# Shaping a minibinder against Zymomonas mobilis ribonuclease H

The target was ribonuclease H from Zymomonas mobilis subsp. mobilis, an enzyme that cleaves the RNA strand of RNA–DNA hybrids.

Target sequence: MPDSSTQDKIVMIATDGACKGNPGFGGWGALLRYQGHEKAISGSENPTTNNRMELQAVIEALSCLKKPCQIELSTDSKYVMDGLTRWIHGWQKNGWLTAAKKPVKNADLWKQLLALTRQHDIAWKWVKGHAGHPDNERADQLASDAAIALMQQEKA

Starting sequence of the 83-residue binder: QTAAGVVKYYNKEMDKAIASGDRLKILKTFKGFLIKMEEHIDDGASDREIEAFEKTYDKFIALIKKALGFKTDDEVLQATFNL

Computed backbone of the complex, before any changes:
Amino acid sequence: MPDSSTQDKIVMIATDGACKGNPGFGGWGALLRYQGHEKAISGSENPTTNNRMELQAVIEALSCLKKPCQIELSTDSKYVMDGLTRWIHGWQKNGWLTAAKKPVKNADLWKQLLALTRQHDIAWKWVKGHAGHPDNERADQLASDAAIALMQQEKA
Amino acid sequence: QTAAGVVKYYNKEMDKAIASGDRLKILKTFKGFLIKMEEHIDDGASDREIEAFEKTYDKFIALIKKALGFKTDDEVLQATFNL
């Protein structure tokens, strides 16, 4: 029989970021599932960008974990996926510079994320946004609600 | 300039550069593409736009490796960054 204890050891994470404007009021959300339990986290920032909130969501989700874990993390952000799978190695080698010899945008968050990814065994899964992935839809709602709440708070 | 416009422009320029056999022209064309791609991504390009850039990036890496005799993607990037 397949070893069900392997499934029980995997932390399932879904993340999403949202921003009203670019720059604008942003929110991030994440849903963590482990052994039938779930934890929902979110936060907000203004001003920010969607790409910063997508990164922040992953950083905050991984930061919740107190020990090395096996993780399956889903995101609908090509920006996050491409950074992790294509660009980040070159950035480390060249001192975090773009082809134009300018500092990589969001390098502060990329460096934090890289440090966290080294602590865990992570399988990255890209999911198409708004395509019926329940956990990512919940993460999206968490992110959107956080951004809206901050926007409402600051209008008062 | 739209992401689709950037992709169309640089595909034409890369074809011309490859046909010329000029190493410097080929690498400068790739560098120009990278700069525009990075600008669009930094400005919040959509997932669809990023996917178009990815496909073009992968195509150009393969073309440059063949045209200039590089064995790895990193060799292409190093040559481009040293311009």

The site on the target combined aromatic residues (Y79, W87), basic residues (K78, R86, K93, K105) and a loop running from T98 to K101. The binder met it with helices 2, 3 and 4. All structures and binding outcomes here were computed rather than measured. Each design was compared with the parent sequence, the best found up to that point.

## 1. D42W+E54L+F81V

Binder D42 lay against target K105, E54 paired with target K78, and F81 touched target A99 and K101. The replacements likely made a far looser binder. No reliable pose emerged, so the cause remained unclear.

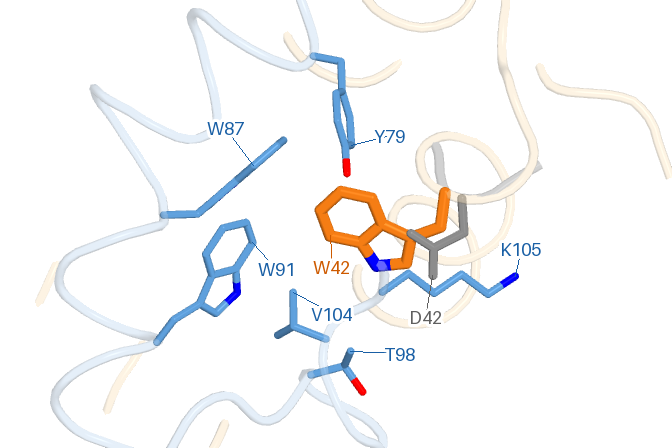
D42W is shown near target T98 and K105, with the old side chain gray, the new one orange and target residues blue. Here and below, any dashes link polar atoms that lie close in one sampled model; only those that persist from model to model count as bonds in the text.

## 2. M37W+E38I+L83E

Binder M37 rested on target W87, E38 hydrogen-bonded to the backbone of target A99, and L83 had no stable partner. In summary, the prediction was a large setback. The complex could not be modelled reliably. Isoleucine cannot make the glutamate's hydrogen bond, which may have contributed.

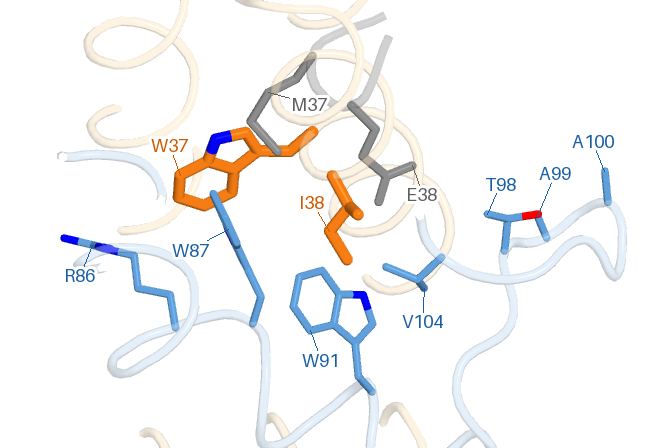
E38I and M37W are shown near target W87, T98 and A99.

## 3. A3V+D47N

Binder A3 lay outside the interface, while D47 hydrogen-bonded to the backbone of target K78. The pair left predicted affinity far higher, and this design became the parent sequence.

Binder N47 added a bond to the backbone of target D76, whereas V3 made no lasting contact. The amide probably helped because, unlike a carboxylate, it can both donate and accept hydrogen bonds.

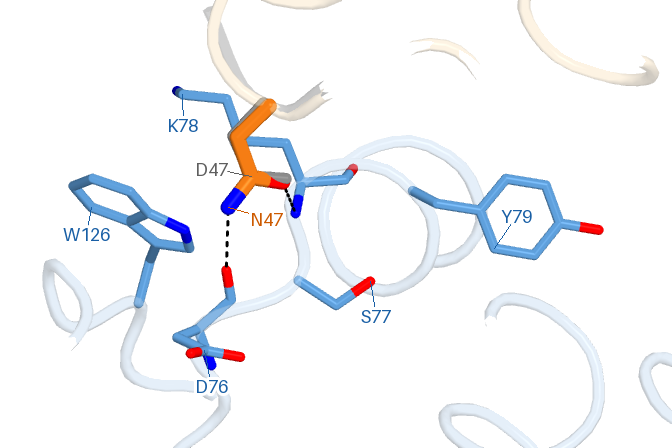
D47N is shown with target D76 and K78.

## 4. D42Q+G44L+D58Q

Binder D42 contacted target K105, G44 grazed target N22 and N51, and D58 formed a salt bridge with target R86. In the modelled complex, the variant was strongly affinity-reducing.

Binder L44 settled against target N22 and T49, but the pose shifted, losing the salt bridge and some packing on target A99 and A100. Either loss could have mattered.

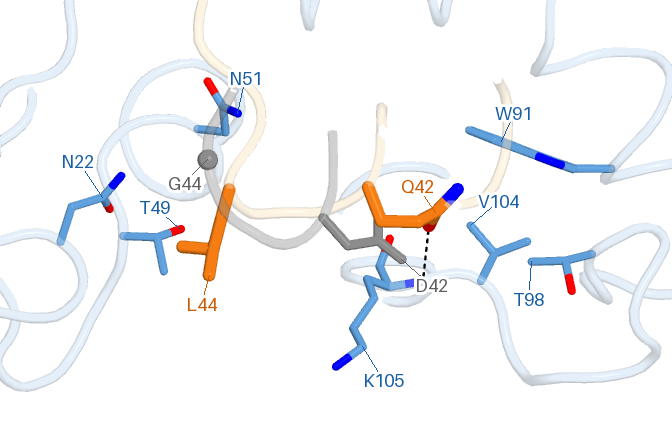
D42Q and G44L are shown with target N22, T49 and K105.

## 5. L34Y+N47R+I50D

Binder L34 touched target A99, N47 held the target backbone, and I50 lay on target K78 and Y79. The result was predicted to be a much looser binder than its parent.

Binder R47 lost the backbone bonds and approached the positive target K128. Binder D50 paired with target K78 but sat near the negative target D82. Repulsion and lost bonds plausibly outweighed the new pairing.

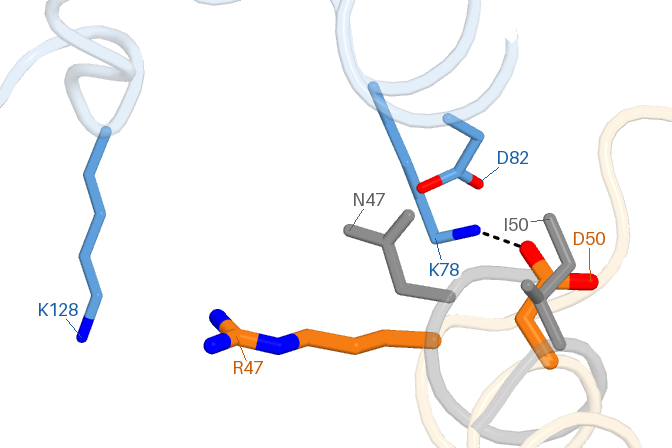
N47R and I50D are shown near target K78, D82 and K128, with the old binder overlaid on the new pose.

## 6. D43N+G44E+Q78E

The backbone of binder D43 bonded to target N22, G44 skimmed the surface, and Q78 was free. The computed outcome was a slight improvement, and all three replacements were carried forward.

Binder N43 lost its bond, but E44 hydrogen-bonded to target T49 and N51 and the backbone of target N50 and N51. This trade may explain the modest gain.

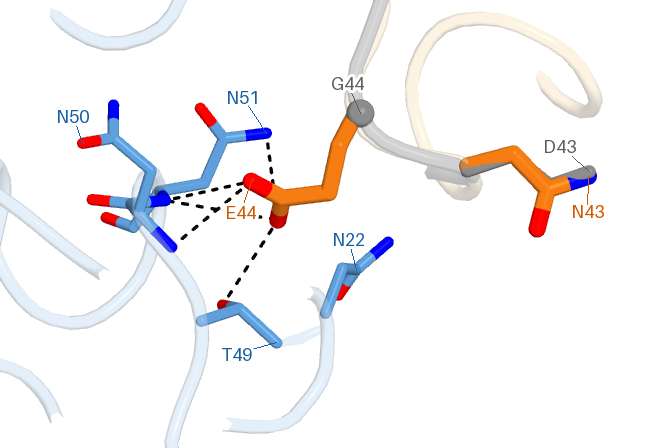
G44E and D43N are shown with target N22, T49, N50 and N51.

## 7. R48D+E51I+N82L

None of these binder residues had a steady partner. Replacing them seemed to leave predicted affinity where it was, and the parent sequence stayed. Binder I51 reached target K78, apparently to little benefit.

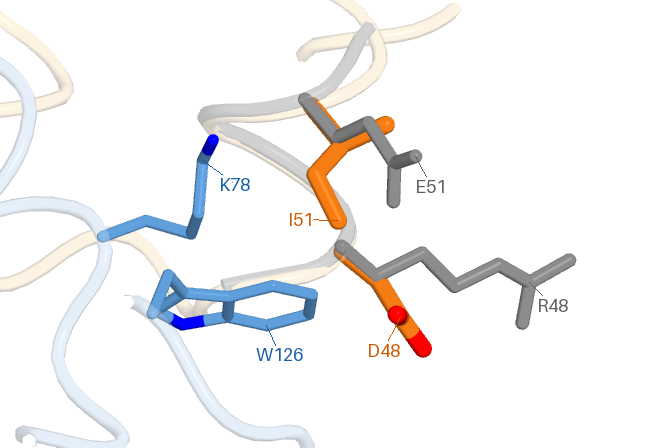
E51I and R48D are shown near target K78 and W126.

## 8. N43S+E44Q+D58A

Binder N43 brushed target N22, E44 bonded along target T49 to N51, and D58 paired with target R86. The variant sharply reduced modelled affinity.

Binder Q44 kept hydrogen bonds only to target N51, A58 lost contact, and packing on target A99 diminished. As in design 4, removing the D58 salt bridge was a plausible but unisolated cause.

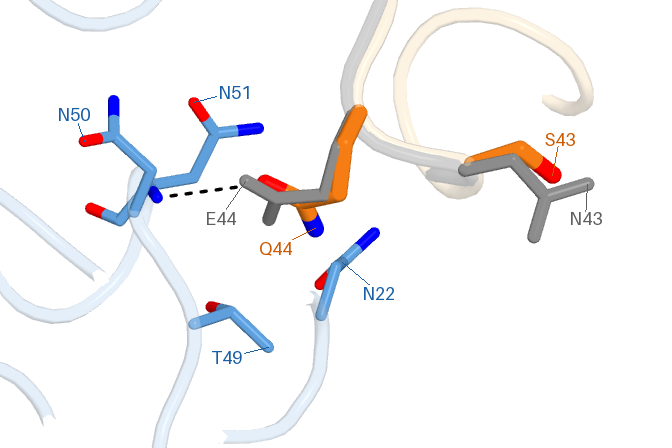
E44Q and N43S are shown with target N22, T49 and N51.

## 9. A19K+N47D

Binder A19 was off the interface, and N47 bonded to the backbone of target D76 and K78. These replacements likely loosened binding. The bond to target D76 disappeared while binder K19 stayed free, supporting the inference that the amide mattered in design 3.

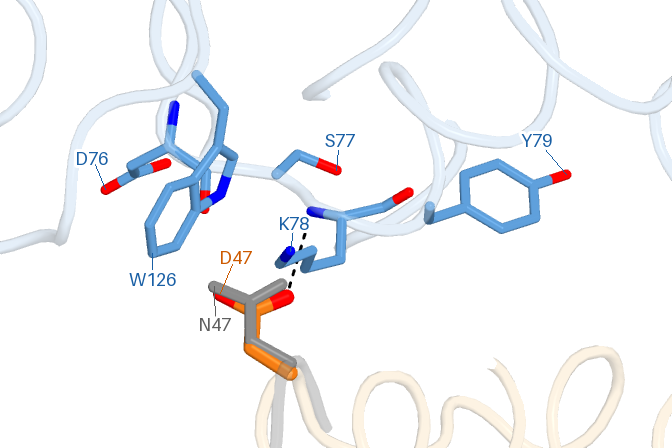
N47D is shown with target D76 and K78.

## 10. K28R+E51I

Neither binder residue consistently touched the target. The prediction amounted to a neutral change. Binder I51 again leaned on target K78, suggesting that extra hydrophobic contact there added little.

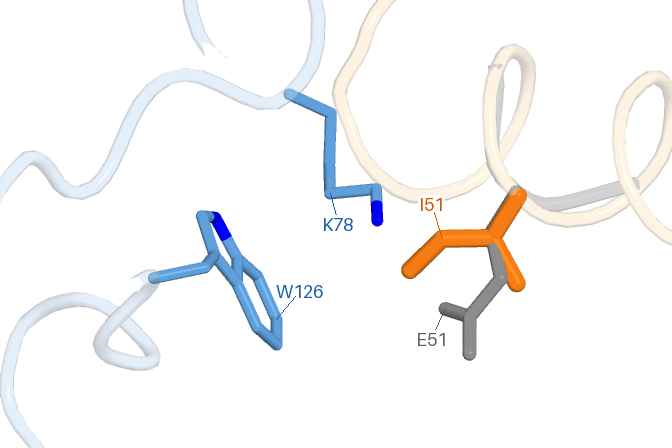
E51I is shown near target K78 and W126.

## 11. G5S+L24E+Y57K

Of these binder residues, only Y57 made contact, resting on target W87. Predicted affinity came out higher, and the design became the parent sequence.

Binder K57 scarcely reached target W87, which now met binder I41 and I50 and lost M37. Binder E54 switched its salt bridge from target K78 to R86. Removing the tyrosine ring may have let the helices settle better, although the noncontacting S5 and E24 could have contributed.

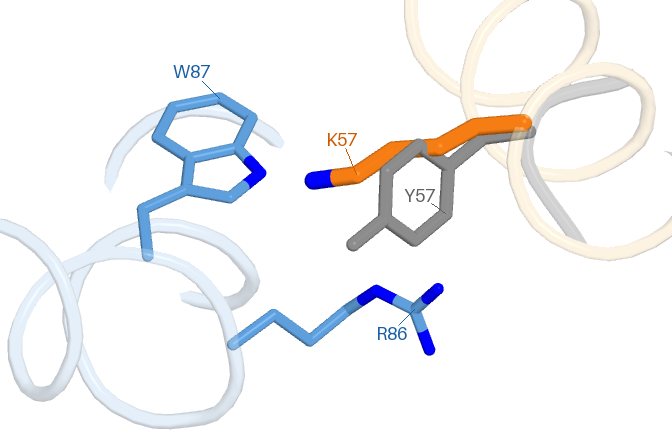
Y57K is shown with target R86 and W87.

## 12. A19K+T72S+F81Q

Binder A19 and T72 were free, while F81 lay against target N94, L97 and K101. In the model, the variant was affinity-neutral.

Binder Q81 kept its backbone bond to target K101 and hydrogen-bonded to target N94 and T98, perhaps compensating for the missing ring.

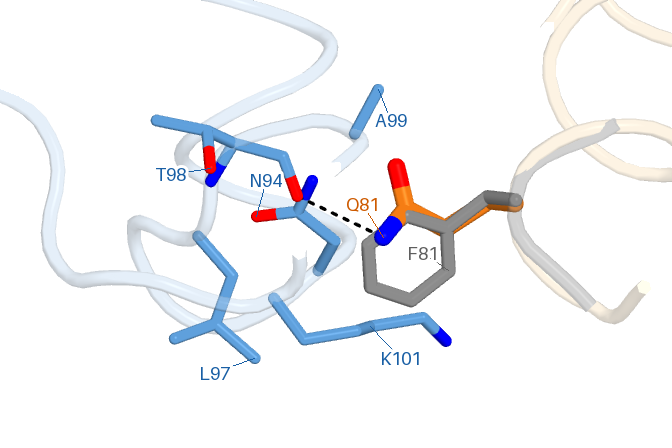
F81Q is shown with target N94, T98 and K101.

## 13. E44G+E54M+E78Q

Binder E44 bonded along target T49 to N51, E54 engaged target R86 and W87, and E78 by now paired with target K93. Binding was predicted to be neither tighter nor looser.

These polar bonds vanished, but binder M54 still lay on target R86 and W87. Relief of repulsion from target D82 may have offset the losses.

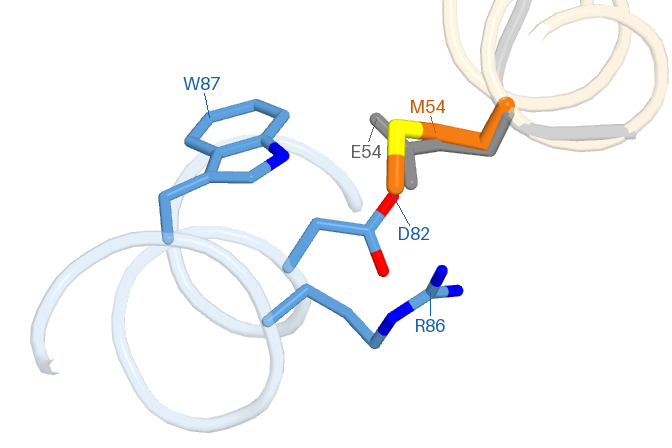
E54M is shown with target D82, R86 and W87.

## 14. D74K+E78Q+F81E

Binder D74 grazed target H89, E78 paired with target K93, and F81 touched target N94, L97 and K101. Overall, the computed change was neutral.

Binder E81 bonded to target N94 and kept its backbone bond to target K101. Target K93 lost its salt bridge and faced binder K74, so charge matching there seemed unimportant.

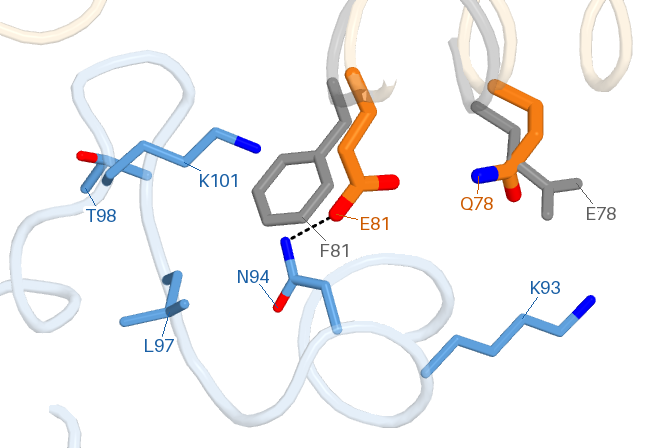
F81E and E78Q are shown with target K93, N94 and K101.

## 15. E44G+E51I

Binder E44 held target T49 to N51, and E51 just reached target K78. The pair appeared to leave predicted affinity unchanged.

Binder G44 lost the glutamate's bonds, while N43 gained a backbone bond to target N22 and I51 met target K78. The glutamate's network was probably worth less than its extent suggested.

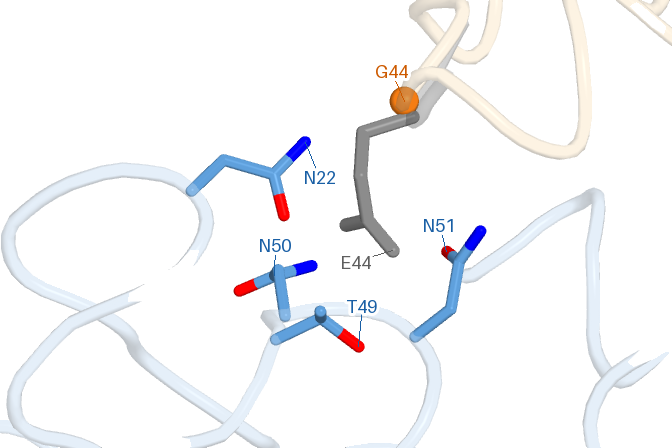
E44G is shown with target N22, T49 and N51.

## 16. E44H+E78Q

Binder E44 bonded to target T49, N50 and N51, and E78 paired with target K93. This variant was affinity-reducing in the model.

Binder H44 hydrogen-bonded only to target N51, and Q78 lost contact. Since E78Q had appeared in neutral designs, histidine was the likelier cause, perhaps covering polar groups without satisfying them.

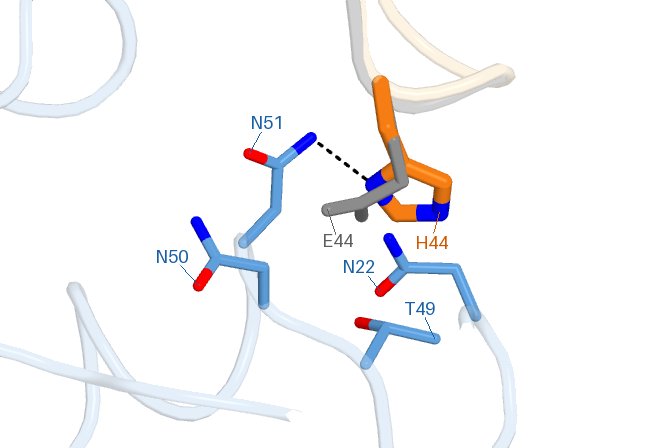
E44H is shown with target N22, T49 and N51.

## 17. E44G+F81M

Binder E44 engaged target T49 to N51, while F81 touched target N94 and L97 and bonded through its backbone to target K101. The replacements likely gave a looser binder.

Binder M81 moved onto target T98 and A99, and the bond to target K101 passed to binder L83. Because E44G had been tolerated elsewhere, this rearrangement was the more probable cause.

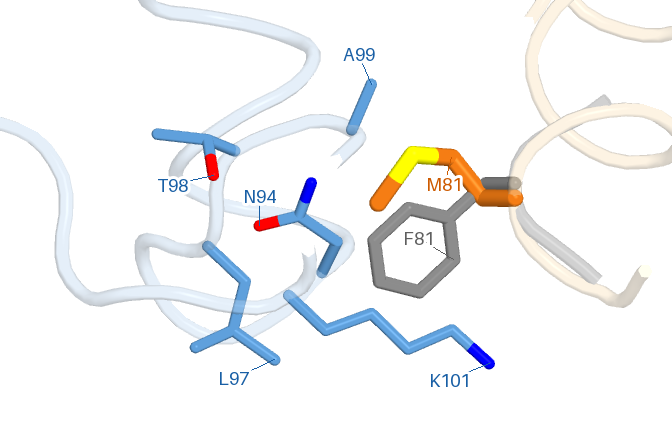
F81M is shown with target T98, A99 and K101.

## 18. D42Q+D58W+D74H

Binder D42 contacted target K105, D58 paired with target R86, and D74 brushed target H89. The predicted result was a setback.

Binder Q42 still reached target K105, but W58 could not form the salt bridge, and binder L34 and E38 left target A99. These losses, echoing designs 4 and 8, probably outweighed the new contacts.

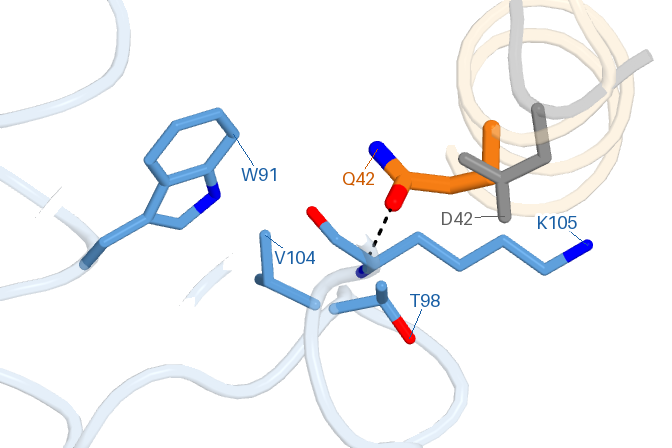
D42Q is shown with target T98 and K105.

## What the predictions favored

Design 11 was the best overall, predicted to bind far better than the start. It carried A3V+G5S+L24E+D43N+G44E+D47N+Y57K+Q78E.

Final sequence: QTVASVVKYYNKEMDKAIASGDREKILKTFKGFLIKMEEHIDNEASNREIEAFEKTKDKFIALIKKALGFKTDDEVLEATFNL

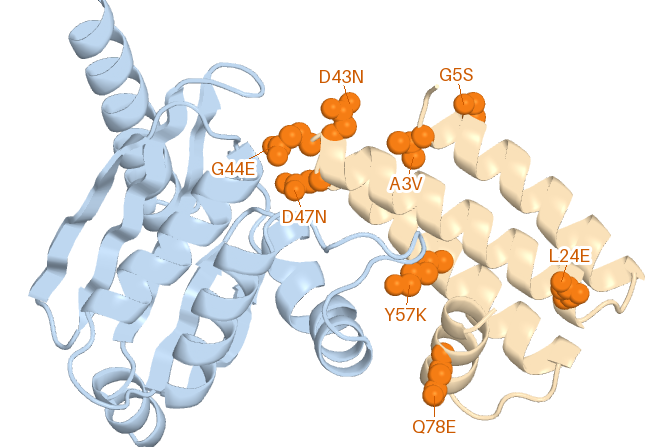
The final complex is shown with the target pale blue, the binder pale orange and side chains differing from the start as orange spheres.

The predictions favored asparagine at binder position 47, bonded to the target backbone, and aspartate at 58, opposite target R86. Hydrophobic binder I41 and I50 covered target Y79 and W87, with lysine apparently preferable to tyrosine at 57. Binder L34, I35 and E38 held the target loop around A99 through packing and a hydrogen bond. Because replacements came in groups, these preferences remained inferences.

Binder position 44 accepted glutamate or glycine, 54 glutamate or methionine, and 81 phenylalanine, glutamine or glutamate, each of which preserved the backbone bond from 81 to target K101. The predictions disfavored designs that placed a charge at binder position 47 or 50, removed D58, put leucine, glutamine or histidine at 44, or pulled helix 2 away from target A99.